Side-chain swaps in a minibinder against a YlxR domain-containing protein

Target, a YlxR domain-containing protein from Alphaproteobacteria: MTQTPDTDPDDGDGPRRRCLVLGGTQPTDLLVRFVVGPDGAIVPDVDERLPGRGFWLSARRDVVETAVKRKAFPRAARRAVAVPEDLADRLERLLLRRCLDSLGLARRSGVAVCGFDKVAEAIAAGSGWLIAAKDGGADGLRKIGQVERRSAQTVRHAEPALTAAELGAAFARDRAVHGWVGAGPLGERIARDMARLAAYRGQDEDRSAEPAQ

Starting binder, 64 residues: NEEDEELLEFLDEIMTNLWIGMLVAYEAIEAGINAEEAEKAFERLAKMYHEVEKMYEEVERRSQ

Structure prediction before any mutation:
């Protein structure tokens, strides 16, 4: 097994890293880590848990596709690296899975709920993160917004990354248009997970412009 | 020296095997297959990897 124990850029500078394609040092919140495994294959490390030198890309499908096309990983590693042709599709599935797993944990831990009535109760009861399905209707957004405006609690909005079917699946339901995670470390993790998936799927920063389709 | 070089190779082989085990556990977690057991396995392997890495770094330092 050939492994480079040398430092990579992410070991010495805390939570900021450089995207191999876009350049520039930026916070890791919207980056995805990759490592080269012992067999020379690139492995997406969405949880940032695998040992070794990390390579980072912005969490955008077009950036990952560019990295594959321009052979960014072999160039940066200064060696041959096996890069799967379906890396971009695999990464979307991994980012989605992480969102669903994080929400599932929050549900089992009692800090996440879904459905209009339960979310409205949660908004009244405490601070947290409001999750809206990206394919939900404008009527749903308006109704939950009215509840939010009447609350004295701090409500933050996760980037809309999940369809109603996907959000529902995290709660073992066919669909859900609204979700909620209470304030705390798990909520922060979920918000980051959703921001990366939203960026990967091509959503912009302005969620109010989301189509009403 | 050559004894240290042989030890570094041995420690590297151990780290490689631990890394592979961690990847297997990581993939099981991602797939939702026995995720709770896979998390426990991942944490144990990561701990062992860290300990072996410390040994590797110590031997590497004294061999330079």
């Amino acid at each position: 097994m050939t492994q480079t124990p040398d430092t990579d850029p992410d070991d010495g500078d805390g939570p900021r890293r450089r995207c191999l394609v876009l350049g520039g040092t930026q916070p890791t919140d919207l980056l995805v880590r990759f490592v080269v495994g012992p067999d020379g294959a690139i492995v997406p490390d969405v949880d940032e848990r695998l040992p070794g030198r990390g390579f980072w890309l912005s969490a955008r499908r077009d950036v990952v596709e560019t990295a594959v096309k321009r052979k960014a990983f072999p160039r940066a590693a200064r060696r041959a690296v096996a890069v799967p042709e379906d890396l971009a599709d695999r990464l979307e599935r991994l980012l989605l899975r992480r969102c669903l797993d994080s929400l599932g944990l929050a549900r089992r831990s009692g800090v996440a709920v879904c459905g209009f009535d339960k979310v409205a109760e949660a908004i009244a009861a405490g601070s947290g993160w409001l999750i809206a399905a990206k394919d939900g209707g404008a009527d749903g957004l308006r109704k939950i917004g009215q509840v939010e405006r009447r609350s004295a609690q701090t409500v933050r909005h996760a980037e809309p990354a999940l369809t109603a079917a996907e959000l529902g699946a995290a709660f073992a339901r066919d669909r859900a248009v609204h979700g909620w995670v209470g304030a705390g470390p798990l909520g922060e993790r979920i918000a980051r997970d959703m921001a990366r998936l939203a960026a990967y799927r091509g959503q912009d920063e302005d969620r109010s412009a989301e189509p009403a389709q | 020296n050559e004894e240290d070089e042989e030890l570094l190779e041995f420690l590297d082989e151990i780290m490689t095997n631990l890394w592979i085990g961690m990847l297997v556990a990581y993939e099981a977690i991602e797939a939702g297959i026995n995720a709770e057991e896979a998390e426990k396995a991942f944490e144990r392997l990561a701990k062992m990897y860290h300990e072996v890495e410390k040994m590797y770094e110590e031997v590497e330092r004294r061999s330079q």

The target site combines a nonpolar patch (V35, G37 and V43 on strands; P38, L50 and P51 on loops) with charged residues on loops (D39, D47, R49) and in helix (R98, D101, R108). The binder's first helix lays W19, M22, L23 and Y26 across the patch, while its second pairs E39 and E43 with target R49.

All structures and binding outcomes here are computed, and none is measured. Each step alters the reference, the best design so far, and its swaps are carried forward only where stated.

1. The first swaps are W19->F and Y26->L. W19 covers the patch and hydrogen-bonds to the target's P51 backbone; Y26 hydrogen-bonds to target D45 and the V46 and D47 backbone. Swapped into the starting design, the pair boosts predicted binding and is kept. The pose shifts: F19 adds target V43, L26 lies against target D47, R49 and L50, and binder M15 reaches target P38. Better nonpolar fit may outweigh the lost hydrogen bonds.

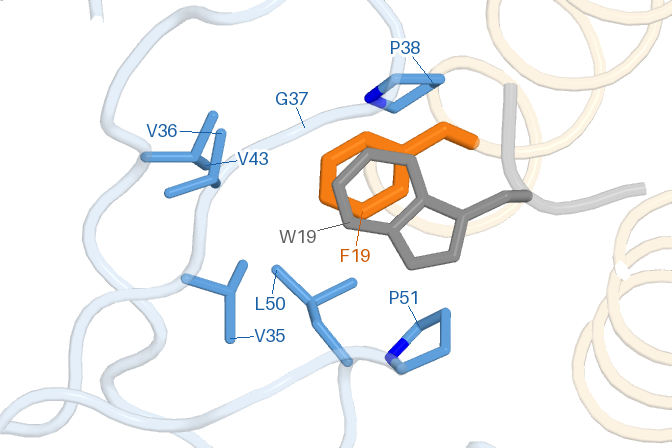
W19->F (old side chain gray, new orange) with target residues in blue, including V35, P38, V43, L50 and P51. Throughout, dashed lines are the polar contacts of just the one model drawn; the text follows the consensus of the predictions, so the two can differ.

2. F19->L replaces the ring that touches target V35, G37, P38, V43, L50 and P51. It seems that this swap is unfavorable to predicted binding. No reliable pose emerges; leucine may be too small to span the patch as either aromatic residue does.

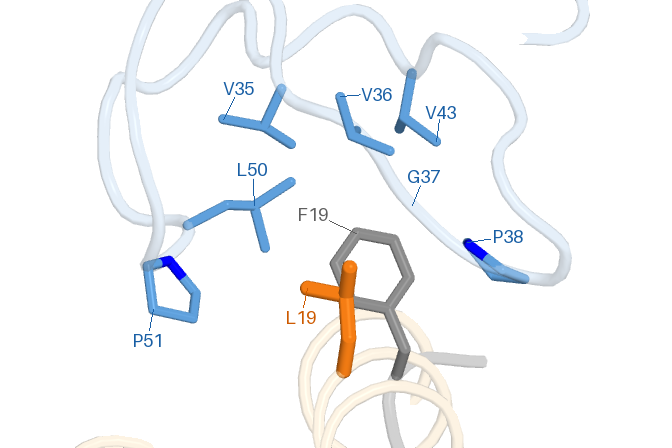
F19->L with target V35, G37, P38, V43, L50 and P51.

3. M22->F changes a side chain resting on target P51. With it, the binder is predicted to bind far less tightly. The complex cannot be modelled with confidence, so poor accommodation of the rigid ring is only a guess.

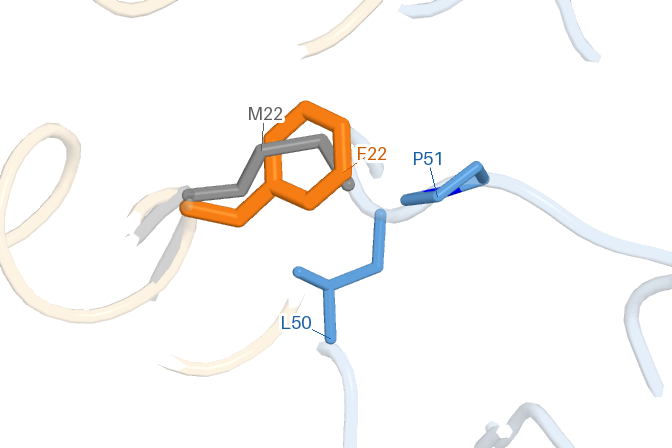
M22->F with target L50 and P51.

4. E30->R reverses a charge that pairs with target R98 but lies close to the acidic D47 and D101. Swapped into the reference, it greatly boosts predicted binding and is kept. R30 forms a salt bridge with target D47 and leans on R98 and D101. Replacing repulsion with attraction probably outweighs the nearby positive charge and the loss of a bridge from binder E27 to target R97.

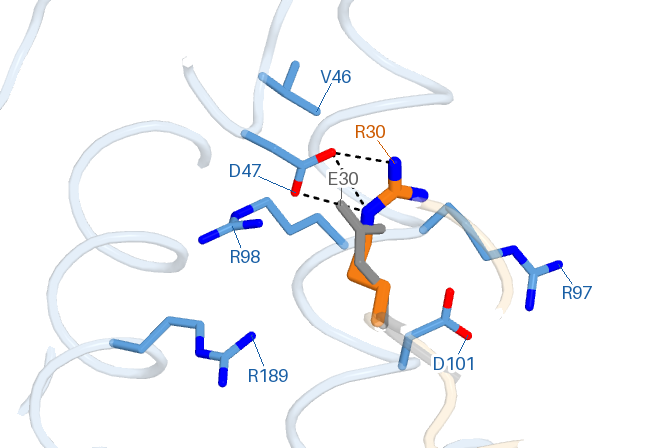
E30->R with target D47, R97, R98 and D101.

5. L26->N alters a contact with target R49 and L50. In the model, this swap seems unfavorable to binding. N26 hydrogen-bonds to R49 but leaves L50, and binder E43 loses its bridge to R49. The new polar bond apparently does not repay those losses.

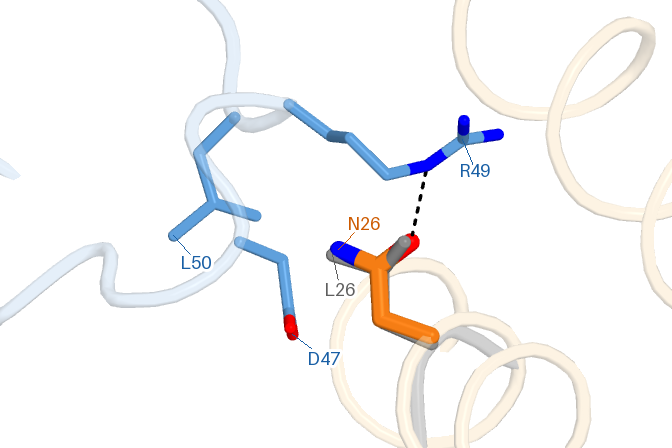
L26->N with target D47, R49 and L50.

6. D12->K and K40->R change one residue that grazes target P38 and another with no lasting target contact. With both, the binder is predicted to bind more tightly, and they join the reference. Neither gains a contact, and binder E43 loses its bridge to target R49, so the contacts do not explain the gain.

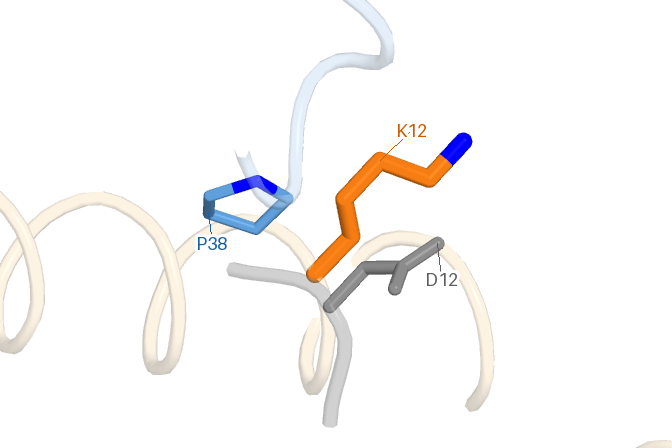
D12->K with target P38.

7. A31->M enlarges a residue that touches target D101 and hydrogen-bonds through its backbone to target R108. Placed in the reference, the change does not appreciably alter predicted binding. M31 makes the same contacts, suggesting that its extra length adds little.

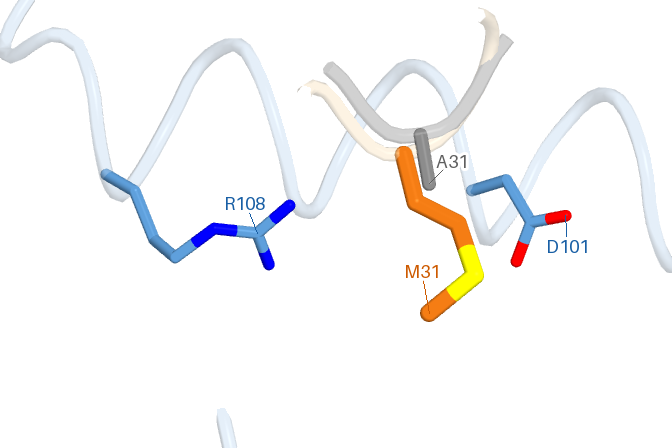
A31->M with target D101 and R108.

8. F42->A removes a ring lying on target R49, and Y49->F takes the hydroxyl from a ring on target P38 and P51. The pair seems strongly unfavorable to predicted binding. A42 hardly reaches target R49, while binder F49 retains both prolines. Lost packing, weaker support between the helices or the missing hydroxyl could each contribute.

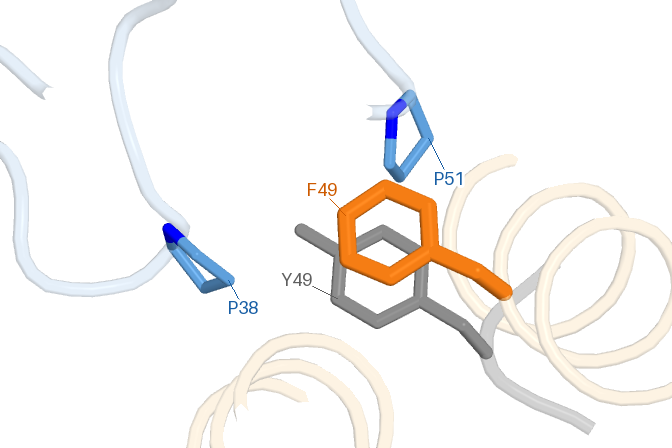
Y49->F with target P38 and P51.

9. L23->I and F42->V change residues touching target L50 and R49, respectively. With them, the modelled binder appears to bind about as tightly. I23 retains L50, whereas V42 only brushes R49. Losing that contact is therefore unlikely to explain step 8 by itself.

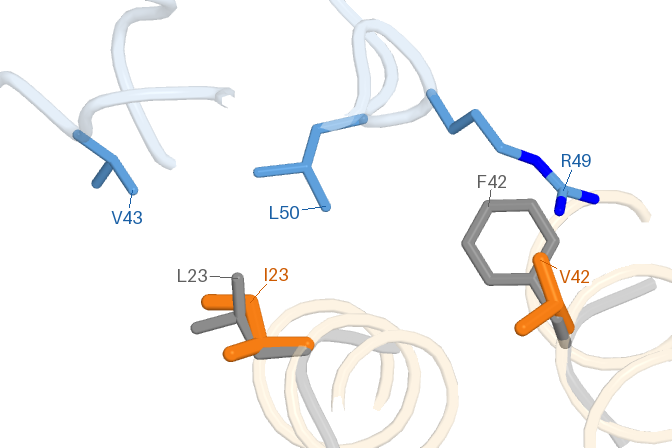
L23->I and F42->V with target V43, R49 and L50.

10. K12->V changes a residue that skims target P38, and I33->Q a loop residue without steady target contact. Swapped into the reference, they impair predicted binding. The contacts are unchanged and offer no explanation; an effect on the binder's own fold is possible.

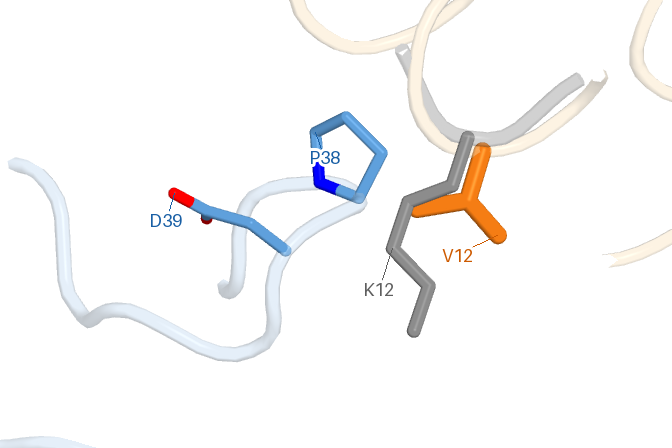
K12->V with target P38 and D39.

11. T16->I and A46->Y come together. T16 grazes target P38 and D39, and A46 has no stable partner on the target. The pair seems favorable to predicted binding and is kept. I16 now rests on P38 and D39, and Y46 reaches target P51. Fuller coverage of the prolines probably helps, though neither swap can be credited alone.

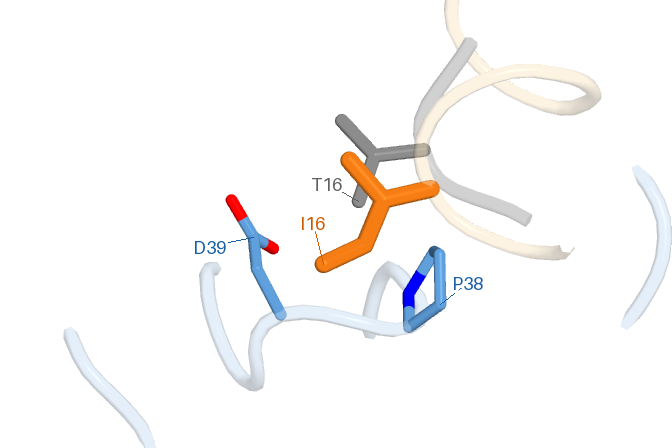
T16->I with target P38 and D39.

12. I14->R puts a charge at a position without steady target contact. With it, the binder is expected to bind less tightly. R14 also stays off the target, so the cost may come from disturbed packing within the binder.

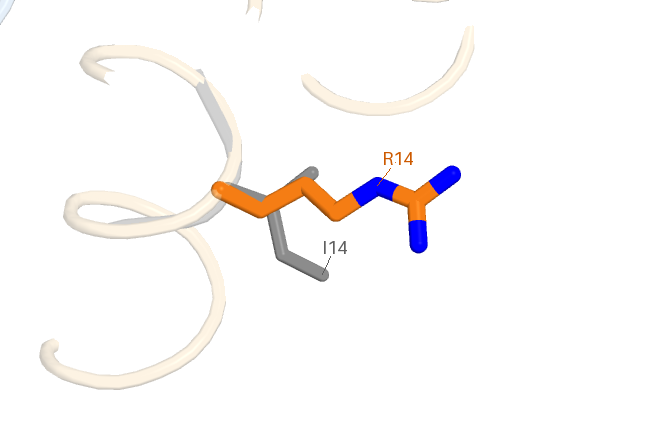
I14->R, with no target residue near enough to draw.

13. A31->R changes the residue whose backbone bonds to target R108, and M48->E one with no regular target contact. Introduced into the reference, they severely impair predicted binding. No dependable pose is available to show why, and this step cannot separate the two.

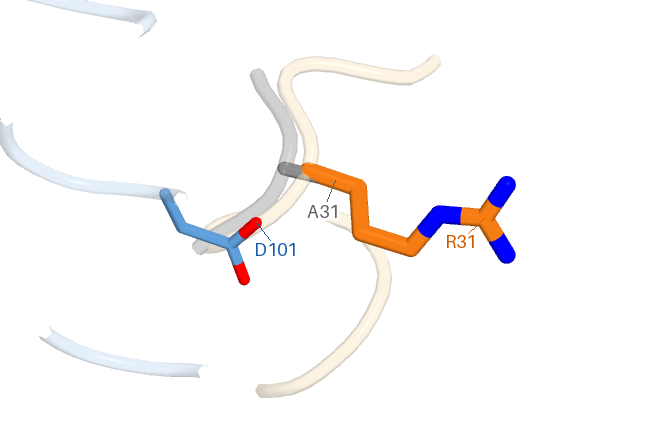
A31->R with target D101, the variant overlaid on the reference pose.

14. L26->Y restores the starting residue where leucine touches target R49 and L50. This swap seems strongly unfavorable to computed binding. Y26 touches target D47 and R49 but loses L50 and does not regain its original hydrogen bonds. As with asparagine, the result suggests that leucine's fit against L50 matters.

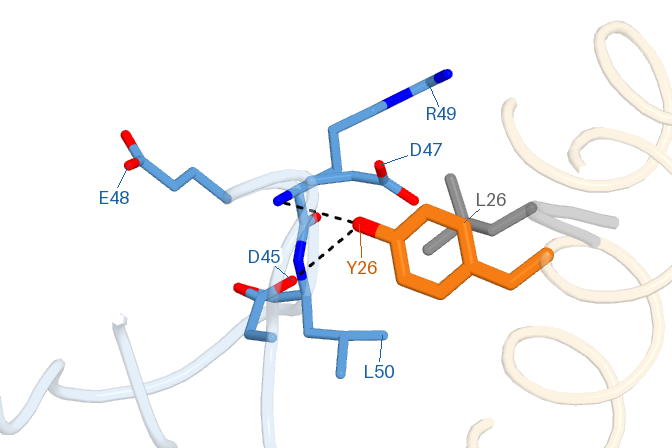
L26->Y with target D45, D47, R49 and L50.

15. I20->E, at a position lacking steady target contact, accompanies A31->R, at the backbone link to target R108. With both, the binder is predicted to bind about as tightly. E20 stays off the target. R31 keeps the link, and both it and binder R30 form salt bridges with target D101, a gain perhaps offset by R31 approaching target R97.

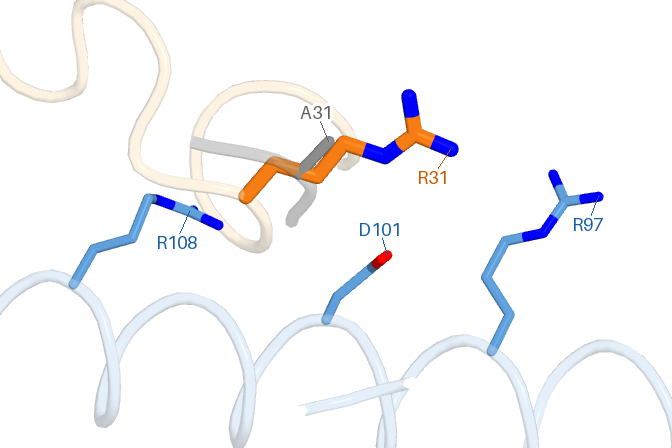
A31->R with target R97, D101 and R108.

16. A28->M is paired with A31->R; of the two alanines, only A31 holds the target, at R108. Swapped into the reference, they leave predicted binding essentially unaltered. M28 finds no target partner, R31 again sits by target D101 and R97, and binder R30 bridges to D101. Since R31 is tolerated twice, the loss in step 13 probably involves M48->E.

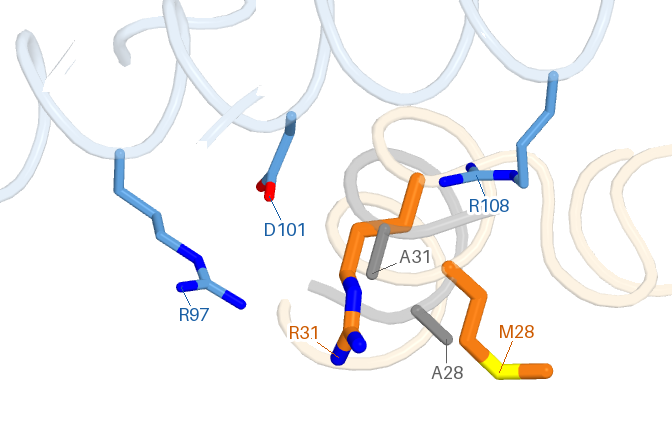
A31->R and A28->M with target R97, D101 and R108.

17. M22->E and F42->V change residues lying on target P51 and R49, respectively. The pair seems highly unfavorable to predicted binding. E22 only skims target R49, L50 and P51, and V42 hardly meets R49. Because V42 is tolerated in step 9, the likelier cause is a carboxylate replacing nonpolar contact with the proline.

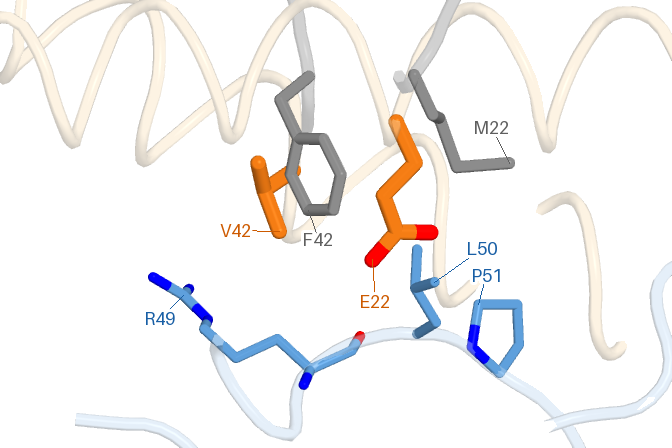
M22->E and F42->V with target R49, L50 and P51.

The best design is the reference from step 11, carrying D12->K, T16->I, W19->F, Y26->L, E30->R, K40->R and A46->Y. It is predicted to bind far better than the start, with a confidently modelled interface.

Final binder: NEEDEELLEFLKEIMINLFIGMLVALEAIRAGINAEEAERAFERLYKMYHEVEKMYEEVERRSQ

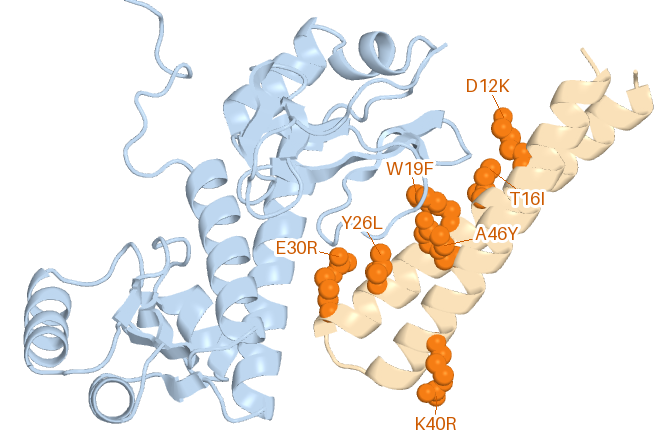
The final complex, with the target pale blue, the binder pale orange and side chains differing from the start as orange spheres.

The predictions favor close nonpolar coverage of the target's patch: an aromatic ring at binder position 19, methionine at 22 against target P51, and leucine at 26 against target L50, beside leucine or possibly isoleucine at 23. Binder M15, I16, Y46 and Y49 extend this cover over the two prolines. At the charged edge, they strongly favor arginine over glutamate at binder position 30, facing target D47. Binder E39 pairs with target R49, and position 31 holds target R108 through its backbone, gaining nothing evident from a larger side chain.

The predictions disfavor leucine at binder position 19, phenylalanine and probably glutamate at 22, asparagine or tyrosine at 26, and F42->A combined with Y49->F. They also caution against charging binder I14 and probably M48, although neither makes steady contact with the target.